Recognition of aspartate 1-decarboxylase by a nanobody

The site on bacterial aspartate 1-decarboxylase poses a problem of mixed chemistry. Its strands and loops set charged side chains, aromatic rings and small nonpolar groups beside exposed backbone. A binder must cover the nonpolar parts while compensating the polar ones for the water it displaces.

The target sequence is: MRWVLRSKIHRATVTEANLHYVGSITIDAALIERVGLWRGERVLVVSNATGVRLETYVIPGARDSGVVCMNGAAAHLIRTGEQIIVMGFELTDTPLEPRVILVDEQNKFVQDLNESNMPRQANEERGEPDQFGG

The starting nanobody is: AVQLQASGGGFVQPGGSLRLSCAASGFTDDDFTMGWFRQAPGKEREFVSSINWTGGLTNYADSVKGRFTISRDNSKNTVYLQMNSLRAEDTATYYCAKRGYDDGYGGYGYWGQGTQVTVSS

Here is the predicted structure of the unmutated complex.
């Protein structure tokens, strides 16, 4: 059997990072259901902003709230406003097609992804203007 | 103990406005997110809006975006929900909630008793 990608949320935006909450990642329940993640499931989280990678577990957040919250010690590594990728894996002896989704800046579902429509670079697709300096 | 007291509900005609308040007390942390939820008879409790402890990060359900505004007054430990352009589908019991250590509904561990909002012509 092999560990294979089963679930992926592309380019989610962290809406809250709080050291005082129990260690986990809270994700809008609508997104979890679309990609087939379960409450308590182990996930790998990667920041597109910093390249940081961490492992935690999923707690369902309020449906349709757009919540993506780094809880506990993970908040030291990945902060509010960072764009992330969330991945779930499955141990299987049969190949599977992963469920991969793209979300917008409010973490609303945009589309299912496959190899033919995968974004090349996360920042180019979402184009946030840099502010300041004078 | 954490206590959340929601108020400001009532009867209003479609297109009208109400302002809900949630007074919070009994907590020892000063870094918390507050939220508003609602539940109509026979329906699941649903997210309405949230605000972080600084007031700088807010979120809204799509159904209320542009009509409802969440705010907070740190001097009174009170969170407000200004509800404008009310519709019949906004009729529900509105609950305020605080995120915390408990893994309650939607990641909110502390809940108020609710205040009724009825929108009827």
């Amino acid at each position: 059997m092999r560990w294979v990608l089963r679930s992926k949320i592309h380019r989610a935006t962290v809406t809250e990072a709080n050291l005082h909450y129990v260690g986990s990642i809270t994700i809008d329940a609508a997104l979890i259901e679309r990609v087939g993640l379960w409450r308590g499931e182990r996930v790998l989280v990667v920041s597109n902003a910093t390249g940081v990678r961490l492992e935690t577990y999923v707690i369902p957040g309020a449906r349709d709230s757009g919540v993506v919250c780094m809880n506990g010690a993970a908040a030291h590594l990945i902060r509010t406003g960072e764009q992330i990728i969330v991945m779930g894996f499955e141990l299987t002896d049969t190949p599977l097609e992963p469920r991969v989704i793209l979300v917008d800046e409010q973490n609303k579902f945009v589309q299912d992804l496959n190899e033919s429509n995968m974004p090349r670079q996360a920042n180019e697709e979402r184009g946030e203007p840099d502010q300041f300096g004078g | 103990a954490v206590q959340l007291q929601a108020s400001g509900g009532g009867f209003v005609q479609p297109g009208g406005s109400l302002r809900l308040s949630c007074a919070a007390s009994g907590f020892t942390d000063d870094d918390f997110t507050m939220g508003w939820f609602r539940q109509a008879p026979g329906k699941e409790r649903e997210f309405v809006s949230s605000i972080n402890w600084t007031g700088g990060l807010t979120n809204y359900a799509d159904s209320v975006k542009g009509r409802f505004t969440i705010s907070r007054d740190n001097s009174k430990n009170t969170v407000y929900l200004q509800m404008n352009s009310l519709r019949a589908e906004d009729t529900a019991t509105y609950y305020c909630a605080k995120r915390g250590y408990d893994d309650g509904y939607g990641g909110y561990g502390y809940w108020g008793q609710g205040t009724q909002v009825t929108v009827s012509s």

All structures and binding outcomes here are computed predictions, and none is measured in an assay. Numbering is sequential along each chain and follows no antibody scheme.

At the outset, all three of the nanobody's recognition loops (CDR1, CDR2 and CDR3) touch the target, as do its framework residues F37, F47 and D62. Each trial modifies the current lead, meaning the best design so far, and is judged against it.

Trial 1. The verdict on D31E is essentially unchanged predicted binding. In CDR1, D31 rests against target H20 and hydrogen-bonds through its backbone to target N18. Glutamate keeps the charge and adds a methylene group, but makes no persistent contact, which suggests that the original contacts contribute little in this setting. The starting design remains the current lead.

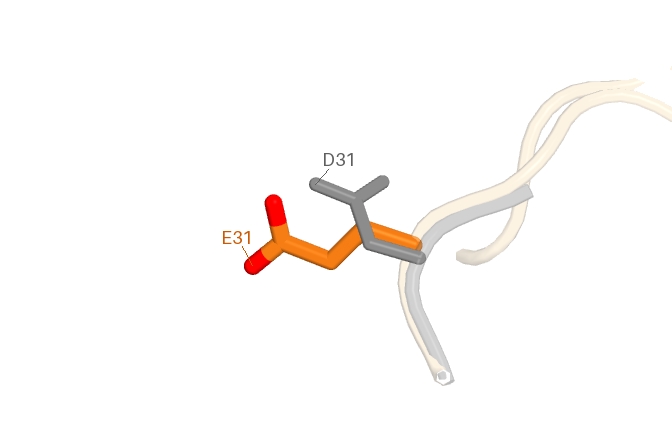
D31E is shown with the old binder laid onto the new pose, the old side chain gray and the new one orange; target residues, blue in the close-ups, are here too distant to be drawn. Here and below, any dashes link polar atoms that lie close in one sampled model; the discussion ignores those that don't recur across predictions.

Trial 2. The predicted affinity conferred by D31Y trails that of the current lead. A bulky phenol replaces the small acid beside target N18 and H20, and the binder can no longer be placed reliably. Since glutamate is tolerated, either the ring's size or the missing charge may be responsible. D31 stays.

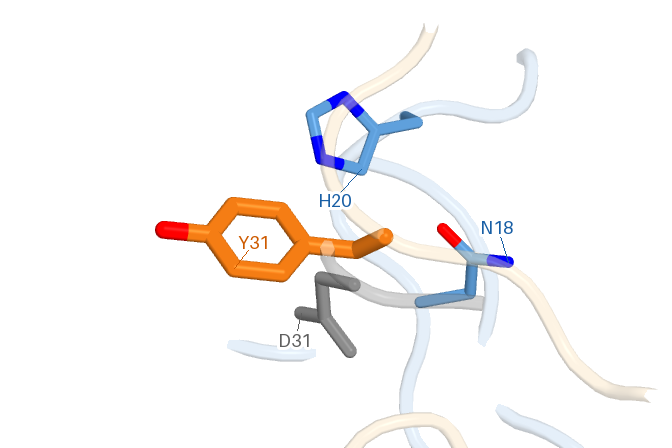
D31Y is shown with target N18 and H20.

Trial 3. As for N59L, the binder ends up binding worse in the prediction. N59, in CDR2, hydrogen-bonds to the backbone of target S65. Leucine is similar in size but has no polar group to offer, a plausible cost, although the variant's geometry is too uncertain to confirm it. The substitution is dropped.

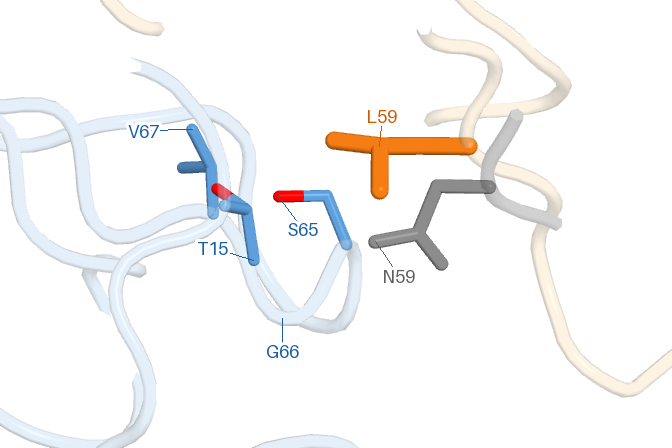
N59L is shown with target T15, S65, G66 and V67.

Trial 4. The verdict on R99K, D103S and G106L, all in CDR3, is reduced predicted binding. R99 forms a salt bridge with target E16, lies against Y21 and hydrogen-bonds to N71. D103 pairs with target R39, while G106 only grazes target P60, G61 and A62. Lysine lacks arginine's broad hydrogen-bonding head, serine removes a charge, and leucine adds bulk. No dependable complex emerges, the effects cannot be separated, and none is kept.

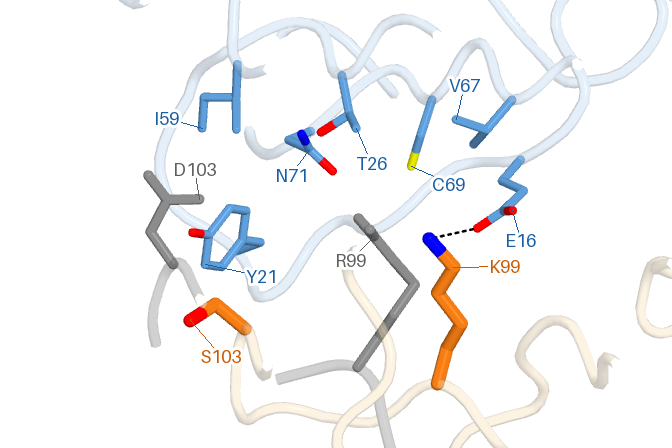
R99K and D103S are shown with target residues including E16, Y21 and N71.

Trial 5. The computed affinity with R99I falls below that of the current lead. Isoleucine, branched and nonpolar, can reproduce neither the salt bridge to target E16 nor the hydrogen bond to N71. Its placement is unresolved, but leaving those groups without a partner is a likely penalty. R99 stays.

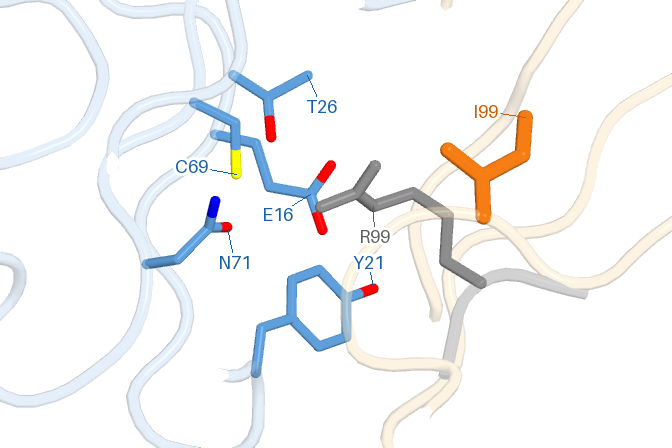
R99I is laid onto the earlier pose, near target E16, Y21 and N71.

Trial 6. With T33Y, the binder is predicted to bind worse. T33, in CDR1, hydrogen-bonds to target E16. Tyrosine also carries a hydroxyl, but holds it much farther from the backbone, probably too far out to serve the same partner. The variant has no well-defined binding mode and is set aside.

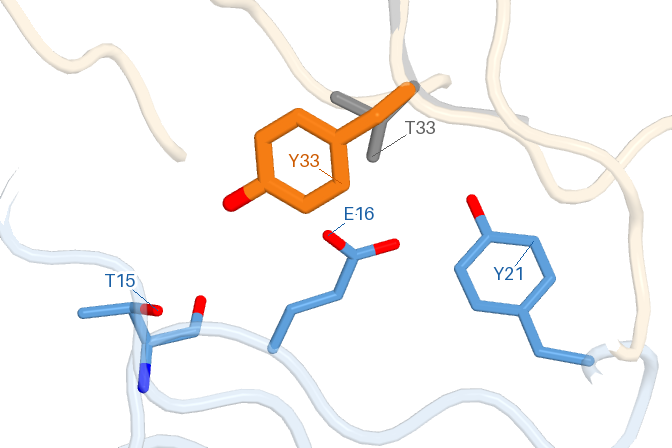
T33Y is laid onto the earlier pose, beside target T15, E16 and Y21.

Trial 7. The verdict on R99L is weaker modelled binding. Leucine could in principle lie against target Y21, as arginine does, but offers nothing polar to E16 or N71, and no reliable arrangement is found. The agreement with isoleucine points to missing polarity more than to the position of the branch. The current lead stands.

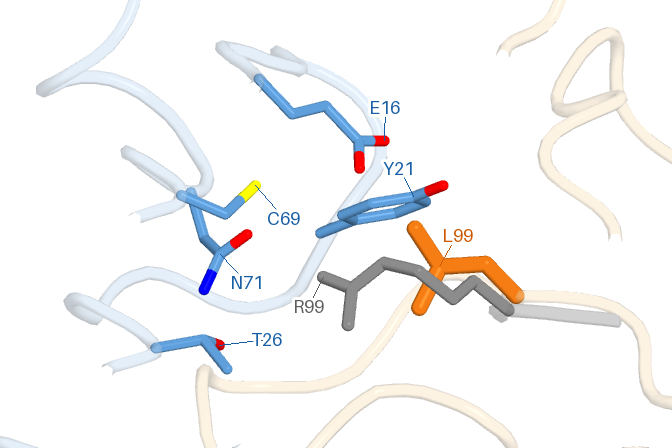
R99L is laid onto the earlier pose, near target E16, Y21 and N71.

Trial 8. The expected affinity conferred by T33A trails that of the current lead. Alanine removes the hydroxyl that bonds to target E16, and the binder's position becomes uncertain. Since both a larger and a smaller residue fare worse, threonine appears to supply a polar group at a suitable distance, and it is retained.

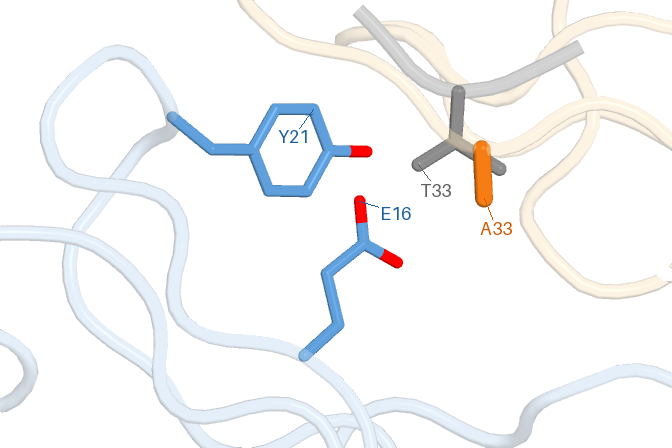
T33A is shown with target E16 and Y21.

Trial 9. As for L57I, R99D and Y101D together, the binder ends up with poorer predicted binding. L57 in CDR2 touches target T15, Y101 in CDR3 leans on target H20, and R99 pairs with target E16. The new contacts cannot be assigned. Repulsion between D99 and target E16 is plausible, but the lost ring and altered branching may also matter. All three are discarded.

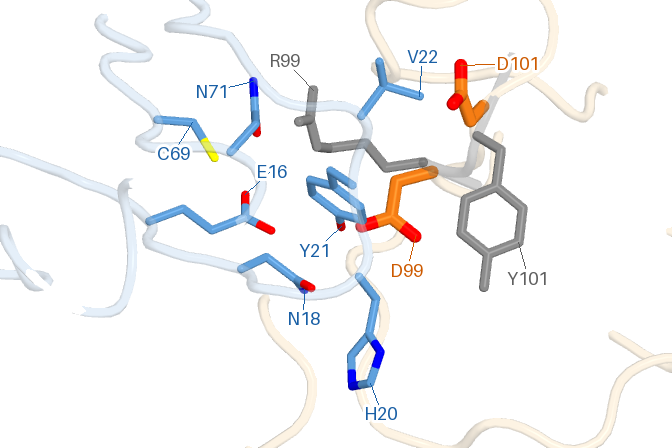
R99D and Y101D are laid onto the earlier pose, near target E16, H20 and Y21.

Trial 10. The verdict on R99H is greatly improved predicted binding. Arginine's salt bridge to target E16 and its contacts with Y21 and N71 give way to a histidine that hydrogen-bonds to E16 and fits against E16 and C69. Elsewhere, binder D31 gains contact with target E16 and hydrogen bonds to T80 and the A17 backbone. The compact ring may satisfy the acid while letting CDR1 settle differently. This variant becomes the current lead.

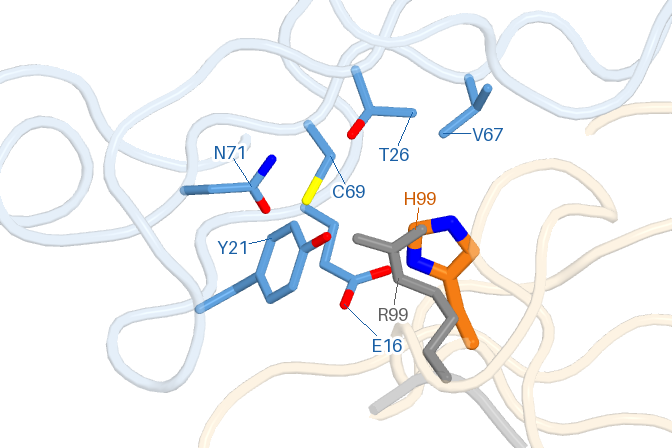
R99H is shown with target residues including E16, Y21, C69 and N71.

Trial 11. The predicted affinity conferred by D31E trails that of the current lead. Glutamate preserves the hydrogen bond to target T80 but loses aspartate's bond to the A17 backbone and its contact with E16. A substitution that is neutral in trial 1 thus carries a cost here, apparently because the shorter acid fits this arrangement more closely. D31 stays.

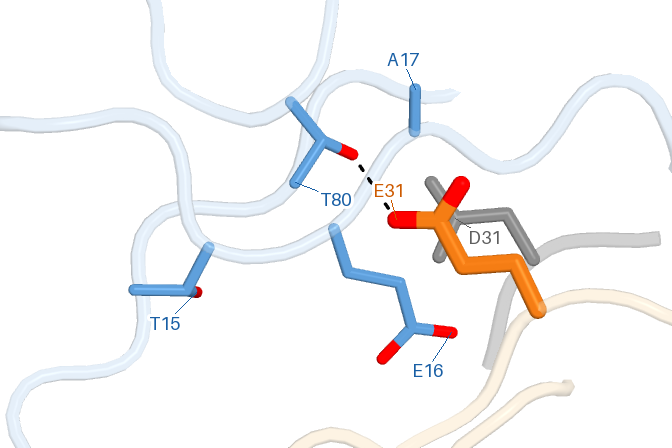
D31E is shown with target T15, E16, A17 and T80.

Trial 12. With N59T, the binder is expected to bind far worse. In the current lead, N59 nestles against target S65 and Q106. Threonine is polar, but shorter and branched near the backbone, and the variant cannot be positioned with confidence. Taken with N59L, this suggests that the amide's shape and polarity both count. Asparagine is kept.

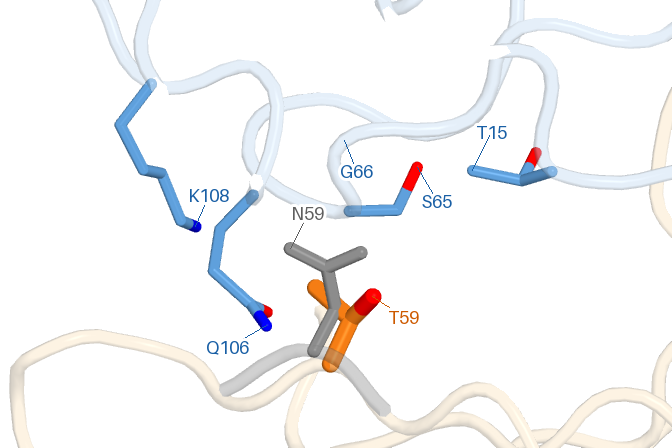
N59T is shown with target residues including S65, Q106 and K108.

Trial 13. The verdict on D31Y is sharply reduced computed binding. Aspartate lies against target E16 and bonds to T80 and the A17 backbone, whereas tyrosine yields no trustworthy complex. The ring is now disfavored in two backgrounds, consistent with a preference for a carboxylate here. The current lead is unchanged.

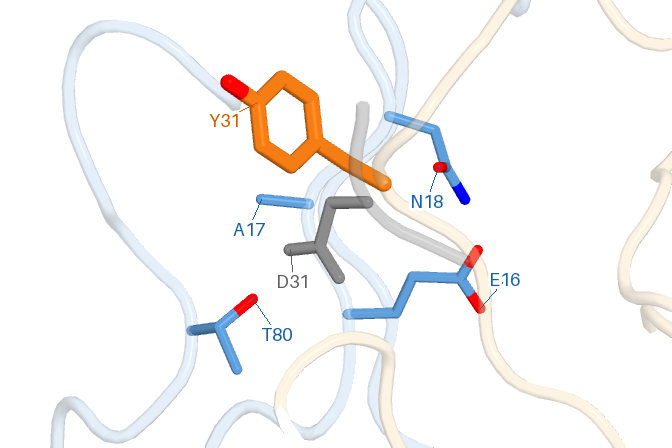
D31Y is shown with target E16, A17, N18 and T80.

Trial 14. The modelled affinity with H99V falls far below that of the current lead. Histidine both touches target E16 and C69 and hydrogen-bonds to E16, while valine's side chain could offer only nonpolar contact. The binding mode is undetermined, but as with isoleucine and leucine, the target's acid probably lacks a partner. H99 stays.

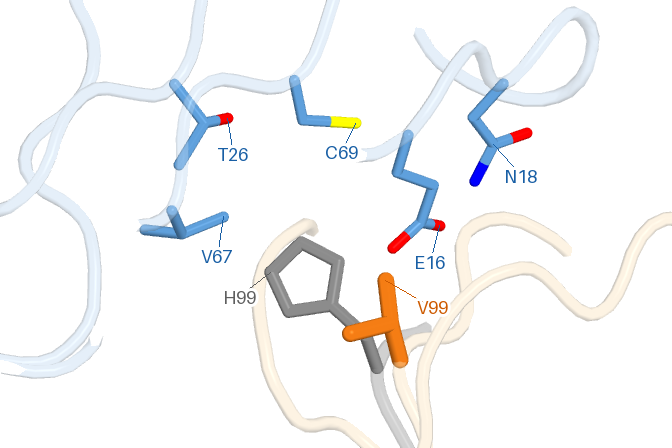
H99V is laid onto the earlier pose, near target E16, V67 and C69.

Trial 15. As for G55K, the binder ends up binding better in the prediction. G55, in CDR2, has no lasting contact, whereas lysine reaches target T80 and lies against it. No salt bridge appears for K55, so its reach may matter more than its charge. Binder D29 also gains contact with target H20, and binder D102 with target I59, while D31 ceases to rest on target E16. K55 joins H99 in the current lead.

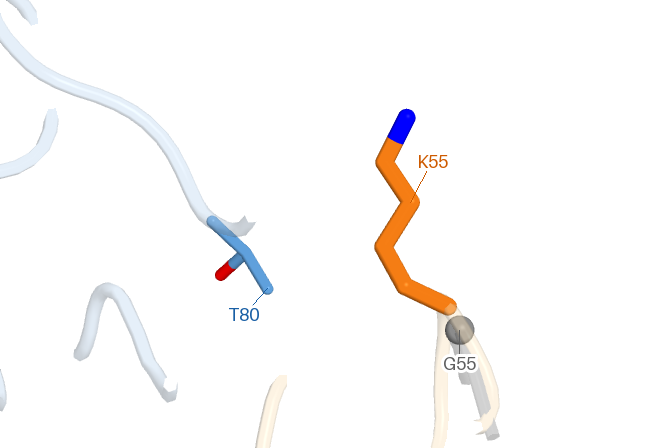
G55K is shown with target T80.

Trial 16. The verdict on D29L, N52Y and G100K is much weaker predicted binding. D29 in CDR1 touches target H20, N52 in CDR2 hydrogen-bonds to the backbone of target T15, and the backbone of G100 in CDR3 bonds to target Y21. Tyrosine may crowd the target's backbone, and replacing glycine may restrict the loop. Without a credible structure, no single substitution can be blamed, and all are dropped.

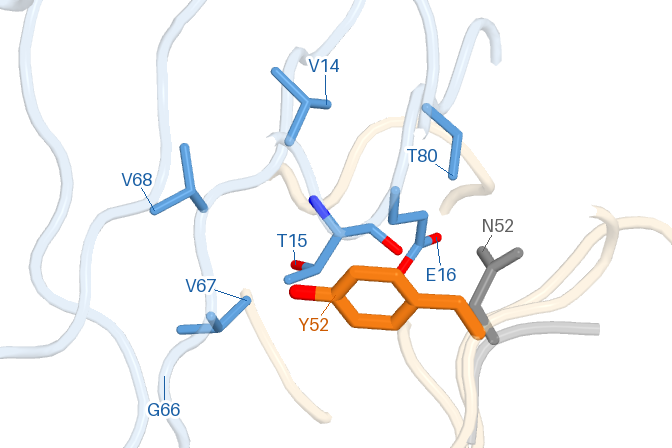
N52Y is laid onto the earlier pose, near target V14, T15, E16 and V67.

Trial 17. The computed affinity conferred by D29L, T33R and T58Y trails that of the current lead by a wide margin. D29 touches target H20, T33 bonds to target E16 through both backbone and side chain, and the backbone of T58 in CDR2 bonds to target Q106. Arginine complements E16 in charge but may be too long for threonine's place. The variant's contacts are unknown and the cause is not isolated, even though D29L recurs. None is retained.

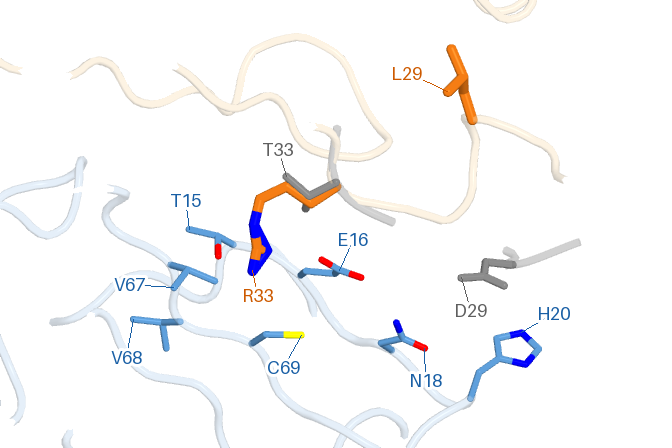
T33R and D29L are laid onto the earlier pose, near target E16, N18 and H20.

Trial 18. As for D31E, H99R and G106P together, the binder ends up with better predicted binding. E31 keeps aspartate's hydrogen bonds to target T80 and the A17 backbone, adds one from its own backbone to N18, and lies against E16 and A17. R99 retains histidine's contact with target V67 and C69, makes a salt bridge to E16, and bonds to T26 and, through its backbone, Y21. Where G106 only skims the target, proline sits against Y21, I59 and N71. Binder Y101 gains bonds to the backbone of target H20 and V22, while N59 loses contact with target S65, and D102 with target I59. Proline may stiffen CDR3 in a shape that suits the longer side chains, but it is never tried alone, so the credit belongs to the combination. All three are carried forward.

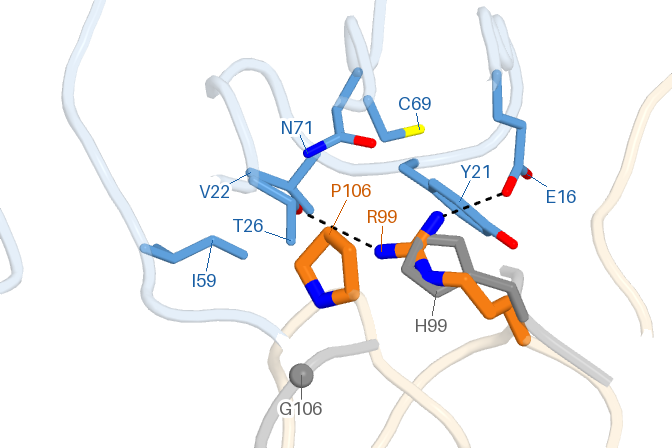
H99R and G106P are shown with target residues including E16, Y21, T26, I59 and N71.

The best design overall comes from trial 18 and is predicted to bind far better than the start, with a confidently modelled interface. Its net substitutions are D31E, G55K and G106P, since position 99 returns to arginine.

Its sequence is: AVQLQASGGGFVQPGGSLRLSCAASGFTDDEFTMGWFRQAPGKEREFVSSINWTKGLTNYADSVKGRFTISRDNSKNTVYLQMNSLRAEDTATYYCAKRGYDDGYPGYGYWGQGTQVTVSS

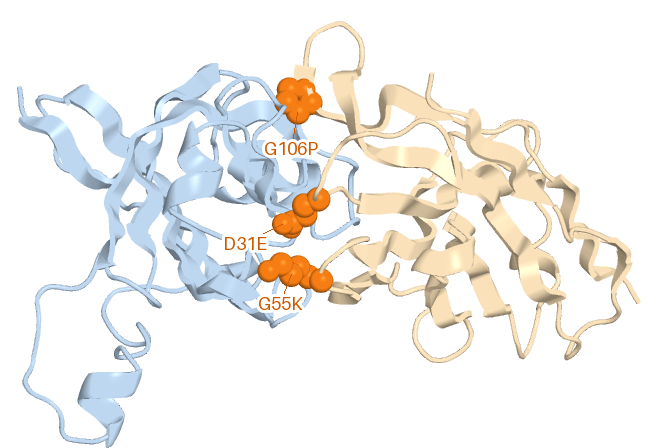
The final complex is shown with the target pale blue, the binder pale orange, and side chains that differ from the start as orange spheres.

The predictions favor a binder that surrounds target E16 with polar partners: a threonine at binder position 33 and a hydrogen-bond donor at 99 that can also lie against target C69. At binder position 31 they favor an acid that reaches target T80 and the A17 backbone. These choices depend on context, since aspartate is preferred alongside H99, while glutamate and arginine do well together with P106.

Around this center, the favored design keeps the amides N52 and N59 against target backbone and lays K55 and L57 on target T80. Its CDR3 combines a small G100 with the rings of Y101, Y105 and P106, which cover target Y21, V22 and I59, while framework F37 and F47 meet the target loop from A62 to S65. The predictions disfavor aliphatic side chains at binder position 99, tyrosine at 31, alanine or tyrosine at 33, and leucine or threonine at 59. In sum, they favor added surface contact where the interface's main polar groups keep their partners.